User: Which surface of the isochorismatase family protein YecD, from Pseudomonadota, does this 65-residue minibinder cover?

Target: MRSPLPPRGAVLLLIDLQCAIDHPSWGERNNPGAERQVARLLAHWRAQGWPVWHVRHDSTDATSHYRPGQPGHAFKPETAPIAGESIIPKQTNSAFIGTDLEKTLRDHGHDALVVAGVITNNSVEATVRMAGNLGLQAWLVADGCFTFARTDWHGTPRSAEDIHAMSLANLDGEYCTVVTADALLNALG

Starting binder: GLSLERINALAEEYKKTNTEIHYLLVKVYMKLDDWLMAYEKGEAKEEDFIAIEKEFDEILEKIAQ

The two are predicted to dock like this:
Amino acid sequence: MRSPLPPRGAVLLLIDLQCAIDHPSWGERNNPGAERQVARLLAHWRAQGWPVWHVRHDSTDATSHYRPGQPGHAFKPETAPIAGESIIPKQTNSAFIGTDLEKTLRDHGHDALVVAGVITNNSVEATVRMAGNLGLQAWLVADGCFTFARTDWHGTPRSAEDIHAMSLANLDGEYCTVVTADALLNALG
Amino acid sequence: GLSLERINALAEEYKKTNTEIHYLLVKVYMKLDDWLMAYEKGEAKEEDFIAIEKEFDEILEKIAQ
Repeated sequence: MRSPLPPRGAVLLLIDLQCAIDHPSWGERNNPGAERQVARLLAHWRAQGWPVWHVRHDSTDATSHYRPGQPGHAFKPETAPIAGESIIPKQTNSAFIGTDLEKTLRDHGHDALVVAGVITNNSVEATVRMAGNLGLQAWLVADGCFTFARTDWHGTPRSAEDIHAMSLANLDGEYCTVVTADALLNALG
Repeated sequence: GLSLERINALAEEYKKTNTEIHYLLVKVYMKLDDWLMAYEKGEAKEEDFIAIEKEFDEILEKIAQ
């Protein structure tokens, strides 16, 4: 039986919430309030003294705004790390590949993650899917994530919300439990 | 003049004091960064630079208010 809610003290893991995501080339996004929901989770985790870890994407593509050394790479102010919060740099979509994330979680005795960030169907999905395969318990905050519209494999335009919803559906129950920020804050309050 | 260095310096100046201005400056930075990469490839359009410059000037006007 899958637990519907994370334990108190679960790691809040924030994925790729950097200024690069605001570049116009991404197109139309869903969940315009996602950063606000993440900020609410951060405020609660900080007030409780629970662990907050930030995954930072360090693109190796010289044309990417996620590459280090320019302001697109910087964390977005609303969700930025503070002193005492860990930063996990990654160069792939999975926060577990080529990083110390799994080792650090195990070393601290953490086996429960609450995940939010961007984009739903890339780094978020890759990371949550890997967490499930590693035997970690993951809760994915649906309204703390977003993605962008794209054309599917058959050439059909899909809205950002369509892409987001399908990614969540593929993960829920198999690799994680999908929740909302309100459900978490009401339960863990 | 319009430069990546100047835009970044202004973005850092407003990071803690005016988040709206900060975001606008980072966005203009990224647009100019793209334009400069296109320029190095011989693909840049002058009209795109002029639009970026106008956008930056509009931000400066907001700062002056």

Advisor: It covers a patch of loops and helical turns, mainly with its second helix. The target offers nonpolar rings at Pro71 and Pro77, histidines at His23 and His65, and charges at Arg67 and Glu78. All structures and binding outcomes here are computed rather than measured.

User: Each step builds on the best design so far, the parent sequence. Does the M30V variant hold on to the target more tightly?

Advisor: Seemingly not; its predicted grip loosens. Binder Met30, in the second helix, lies against target Ala20, His23 and His65. With valine, the binder cannot be placed reliably. A short, branched side chain may lack methionine's reach, and it is less suited to a helix.

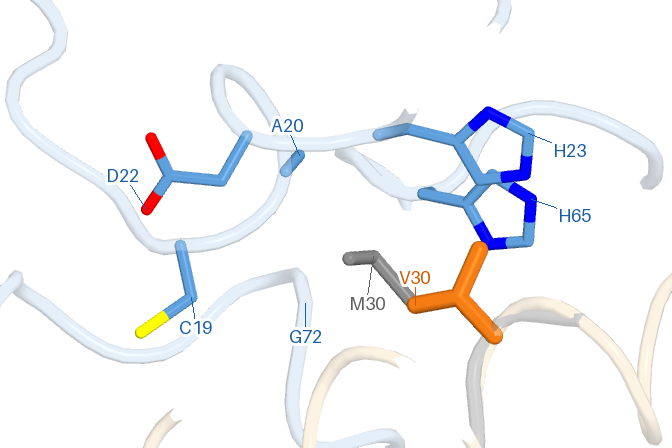
M30V overlaid on the parent pose, with the old side chain gray, the new one orange, and target residues including Ala20, His23 and His65 blue. Here and below, any dashes link polar atoms that lie close in one sampled model; some don't hold up in repeat predictions, and the text doesn't count them.

User: Does the binder bind better with Y29W?

Advisor: Yes, far better in the prediction, and this becomes the parent sequence. Tryptophan rests on target Gln70 and Pro71 as tyrosine does, and its broader ring may cover them more fully. Along the same helix, binder Lys27 gains target Pro24, binder Val26 loses target Cys19, and the hydrogen bond to target His65 passes from binder Asp34 to Asp33.

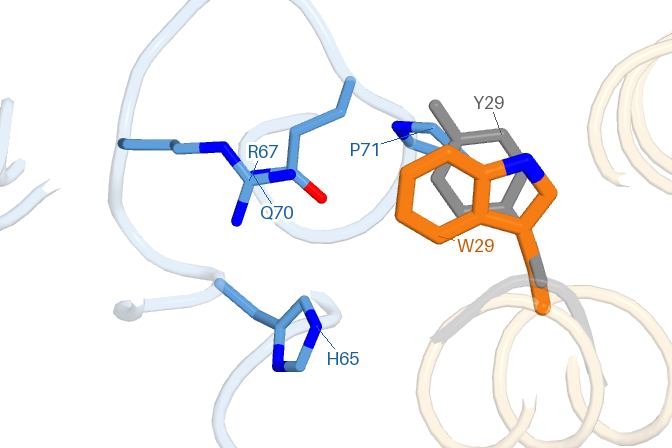
Y29W beside target His65, Arg67, Gln70 and Pro71.

User: How would you describe the impact of M30F on binding?

Advisor: Strongly negative, the prediction says. Methionine's contacts with target Ala20, His23 and His65 give way to an uncertain placement of the whole binder. In this sequence, a rigid ring may adapt poorly to a space that a flexible chain fills.

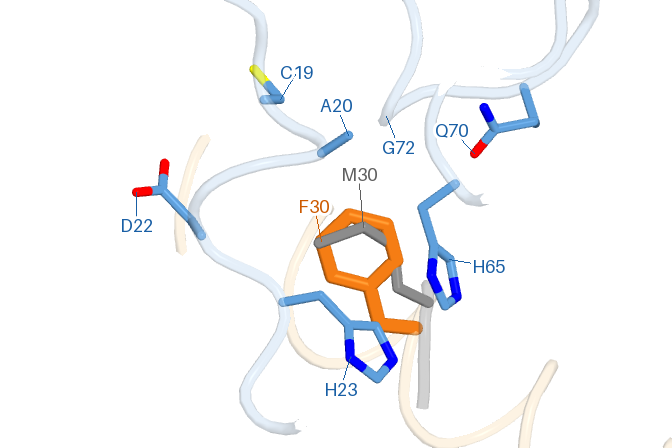
M30F near target Ala20, His23 and His65.

User: Does the D33R variant hold on more tightly?

Advisor: Seemingly not; its modelled grip loosens sharply. Binder Asp33 forms a salt bridge with target Arg67 and a hydrogen bond with target His65. Arginine yields no dependable complex, plausibly because it sets one positive charge against another.

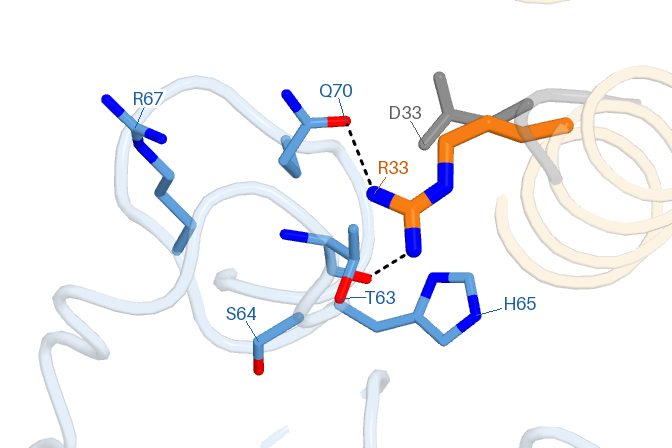
D33R beside target His65 and Arg67.

User: Is binding better with N8H?

Advisor: No, it is predicted to be worse. Binder Asn8, in the first helix, touches target Pro71, and so does histidine. The contacts do not explain the decline.

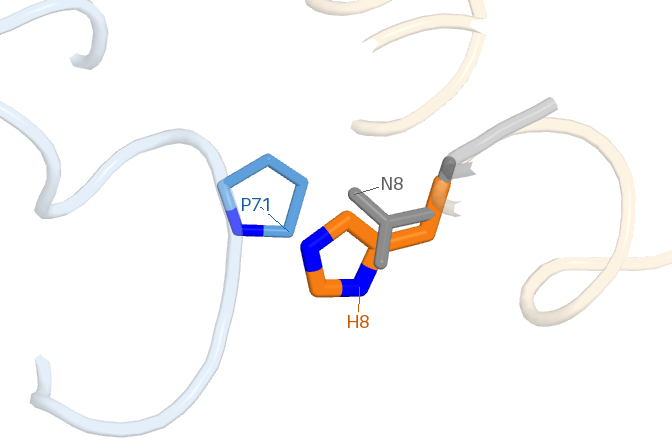
N8H next to target Pro71.

User: What impact does N8R/Y23W/W29Y/M37L have?

Advisor: A large negative one is expected. In the parent sequence, Asn8 meets target Pro71, Trp29 meets Gln70 and Pro71, and Met37 meets Thr63. Binder Tyr23 lies along target Lys76, Pro77 and Glu78, hydrogen bonding to the glutamate. The variant has no trustworthy bound arrangement. Undoing Y29W and losing the Tyr23 hydroxyl may both hurt, but the four replacements cannot be separated.

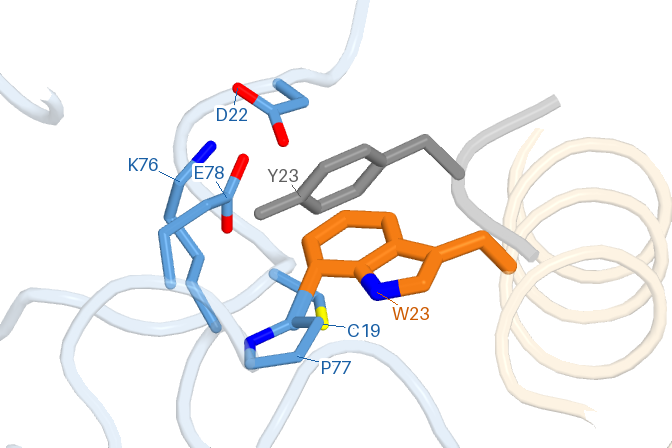
Y23W near target Lys76, Pro77 and Glu78.

User: Does M30Y tighten the binder's hold?

Advisor: Seemingly not; the computed hold is much weaker. Where methionine fits against target Ala20, His23 and His65, tyrosine leaves the binder without a clear position. Its ring may be hard to accommodate in this sequence, and its hydroxyl would need a partner if buried.

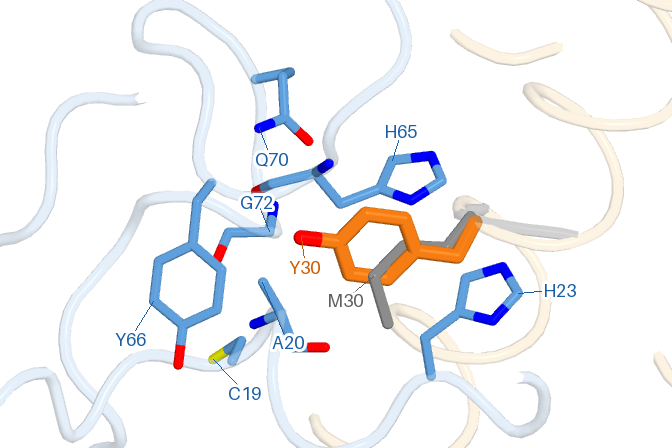
M30Y overlaid on the parent pose, near target Ala20, His23 and His65.

User: Does the binder do better with N8W/M30S/K31I/M37S?

Advisor: No, predicted binding is far worse. The original side chains touch target Pro71, the area around His23 and His65, Pro24 and Thr63, respectively, while the variant's docking is uncertain. Trading two methionines for serines removes nonpolar surface, which could matter, though no single replacement can be blamed.

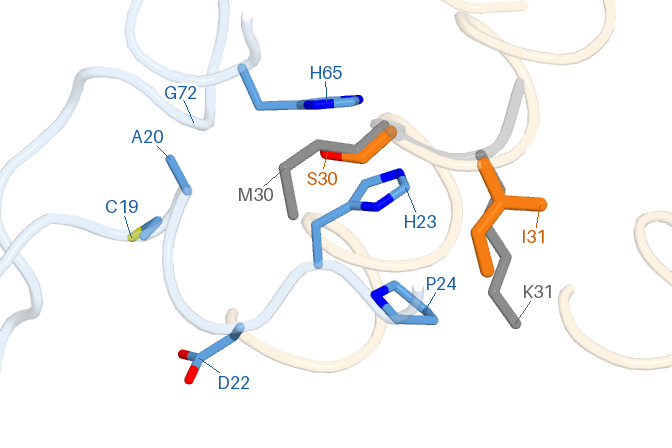
M30S/K31I near target His23, Pro24 and His65.

User: How would you describe the effect of N8Y?

Advisor: Very negative, as modelled. Asparagine sits against target Pro71, whereas tyrosine gives no convincing complex. Together with N8H, this suggests that rings suit the position less than a small amide does.

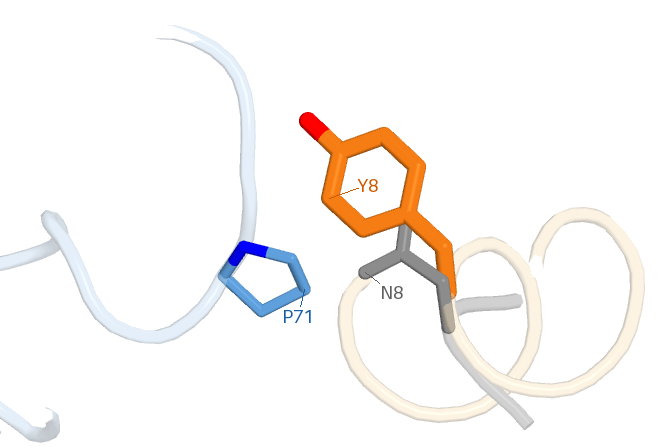
N8Y next to target Pro71.

User: Does the D34Q variant grip more tightly?

Advisor: Seemingly not; its predicted grip loosens greatly. Binder Asp34 hydrogen bonds to target His23. The longer, neutral glutamine instead leans on target His23, Pro24 and Ser25, and the binder shifts. Its Tyr23, Val26 and Met30 reach target Cys19, but its Thr19 and His22 leave target Pro77, and Tyr23 loses the hydrogen bond to target Glu78. Aspartate may help keep the whole helix aligned.

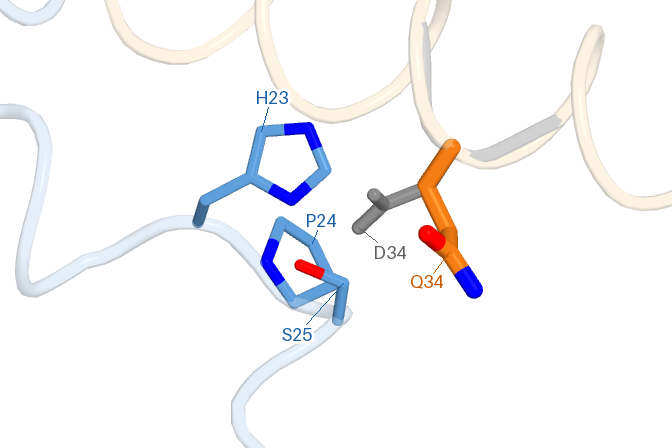
D34Q near target His23, Pro24 and Ser25, with the parent binder overlaid on the variant's pose.

User: Does it bind the target better with K15Y?

Advisor: Yes, better by prediction, so Tyr15 joins Trp29 in the parent sequence. Binder Lys15, in the first helix, only grazes target Ala74 and Pro77. Tyrosine settles against Pro77 and hydrogen bonds to the backbone of target Phe75. Aromatic rings pair well with proline, and that pairing plus the new bond probably explains the gain.

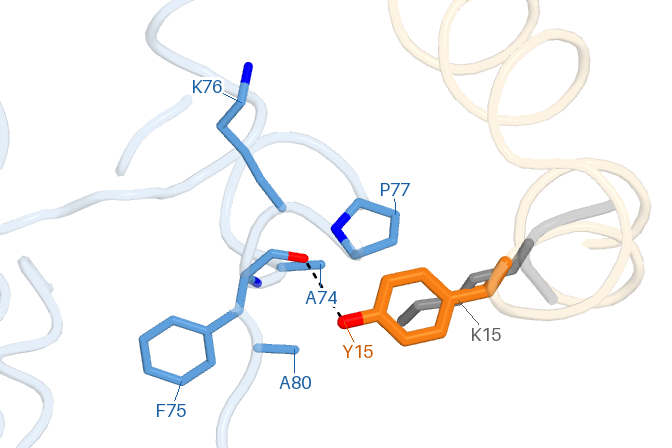
K15Y beside target Ala74, Phe75 and Pro77.

User: What is the impact of M30F on this new parent sequence?

Advisor: Strongly negative, according to the prediction. Methionine here touches target His23 and His65; phenylalanine keeps both and adds Gly72. Binder Tyr15 gains packing against target Phe75, and binder Tyr23 a hydrogen bond to target Lys76. However, binder Asp33 loses its hydrogen bond to target His65, and binder Met37 leaves target Thr63. These mixed changes do not clearly explain so large a drop.

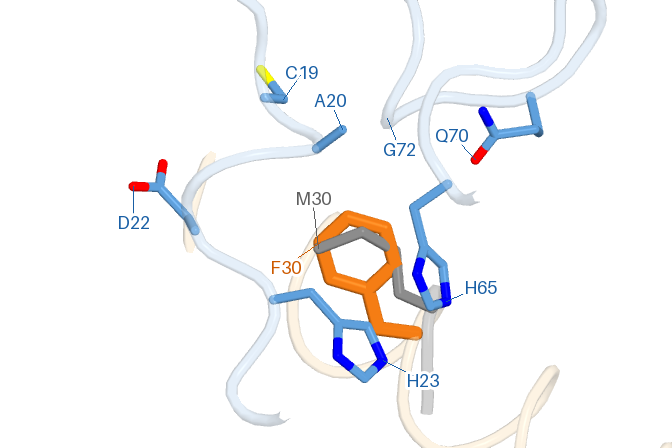
M30F among target His23, His65 and Gly72.

User: Does the K16S/T17S/H22F/M30F variant hold on more tightly?

Advisor: Seemingly yes; its modelled grip tightens, and all four replacements enter the parent sequence. Binder positions 16 and 17, in the first helix, make no lasting target contact before or after. Binder Phe22 keeps histidine's contact with target Pro77 and adds Cys19, while Phe30 again adds target Gly72 to the two histidines. Binder Tyr15 gains packing against target Phe75, and binder Met37 loses target Thr63.

Since M30F alone does badly, one or more of its companions must make the difference. Nonpolar packing by Phe22 is a plausible cause, but nothing separates it from the serines.

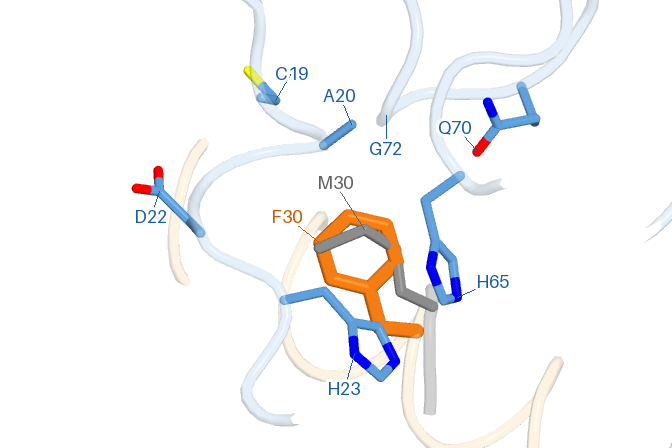
M30F, one of this step's replacements, among target His23, His65 and Gly72.

User: Is binding better with K27F?

Advisor: No, it is predicted to be about the same, so Lys27 stays. That lysine now has no consistent target partner. Phenylalanine reaches target Asp22, and binder Tyr23 gains a hydrogen bond to target Lys76. A nonpolar ring probably earns little against a charged aspartate.

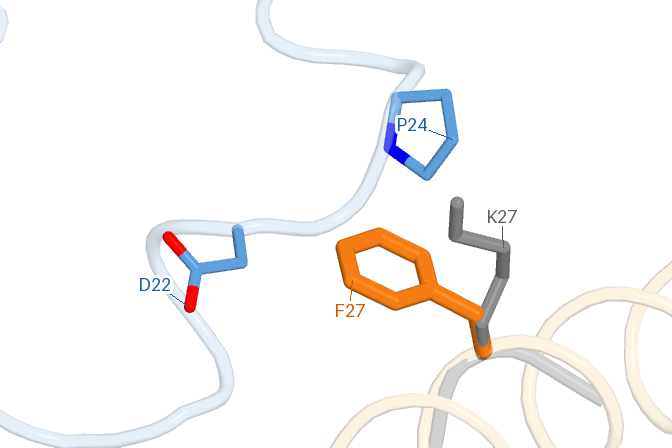
K27F near target Asp22 and Pro24.

User: How would you describe the impact of N8H/V26F/F30L/D33P?

Advisor: Most likely very negative, with no reliable complex predicted. In the parent sequence, Asn8 and Val26 touch target Pro71, Phe30 meets His23, His65 and Gly72, and Asp33 pairs with Arg67. Proline removes that negative charge and tends to break helices, and N8H is already unfavorable alone, but each replacement's share is unknown.

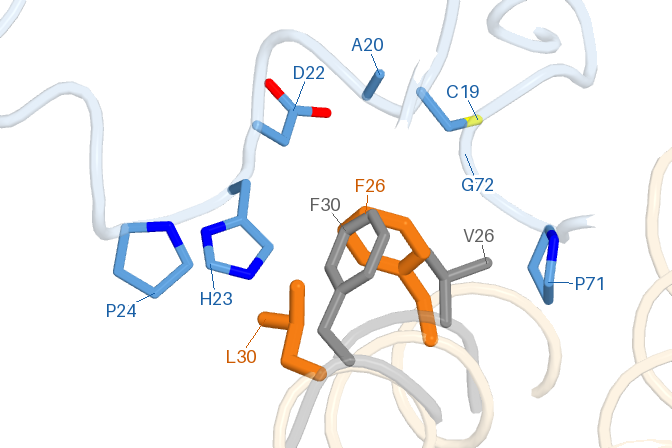
V26F/F30L near target His23, Pro71 and Gly72.

User: Does the Y39K variant hold the target more tightly?

Advisor: Seemingly not; its computed grip stays similar, and Tyr39 remains. Neither side chain at this second-helix position steadily touches the target, which probably explains the indifference.

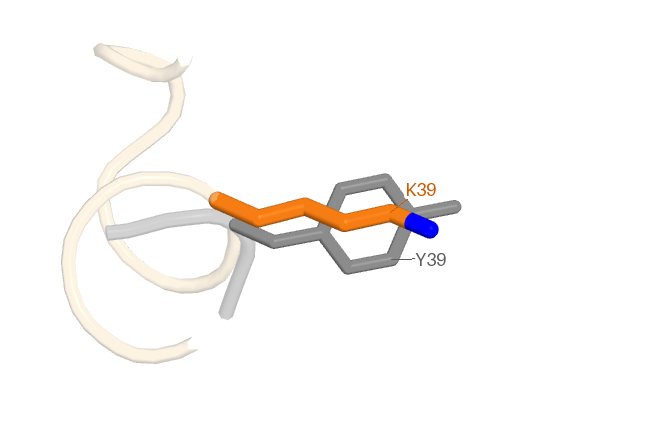
Y39K, with no target residue close enough to be drawn.

User: Which design comes out best, and what does this target want from a binder?

Advisor: The best carries K15Y/K16S/T17S/H22F/Y29W/M30F: GLSLERINALAEEYYSSNTEIFYLLVKVWFKLDDWLMAYEKGEAKEEDFIAIEKEFDEILEKIAQ

It is predicted to bind far better than the starting binder, with a confidently modelled interface.

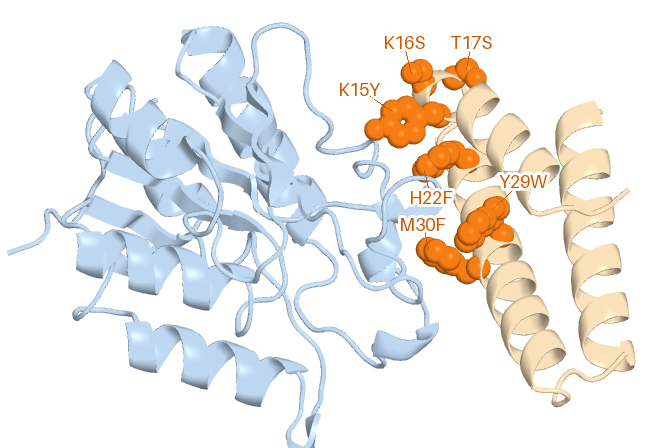
The whole final complex, with the target pale blue, the binder pale orange, and side chains that differ from the start as orange spheres.

The predictions favor aromatic side chains around the two target prolines. Target Pro77 is covered by binder Tyr15, Phe22 and Tyr23 along with Thr19, and the tyrosines add hydrogen bonds to the target's Phe75 backbone and Glu78. Target Pro71 takes the binder's broad Trp29, flanked by the smaller Val26 and Asn8. Short acidic side chains are favored at binder positions 33 and 34, facing target Arg67 and His23.

Binder position 30 depends on context: methionine beats every single replacement tried, and phenylalanine is favored only in the company of K16S/T17S/H22F. The replacements tried at binder positions 27 and 39 matter little. The predictions argue against rings at position 8, valine or tyrosine at 30, a positive charge at 33 and glutamine at 34.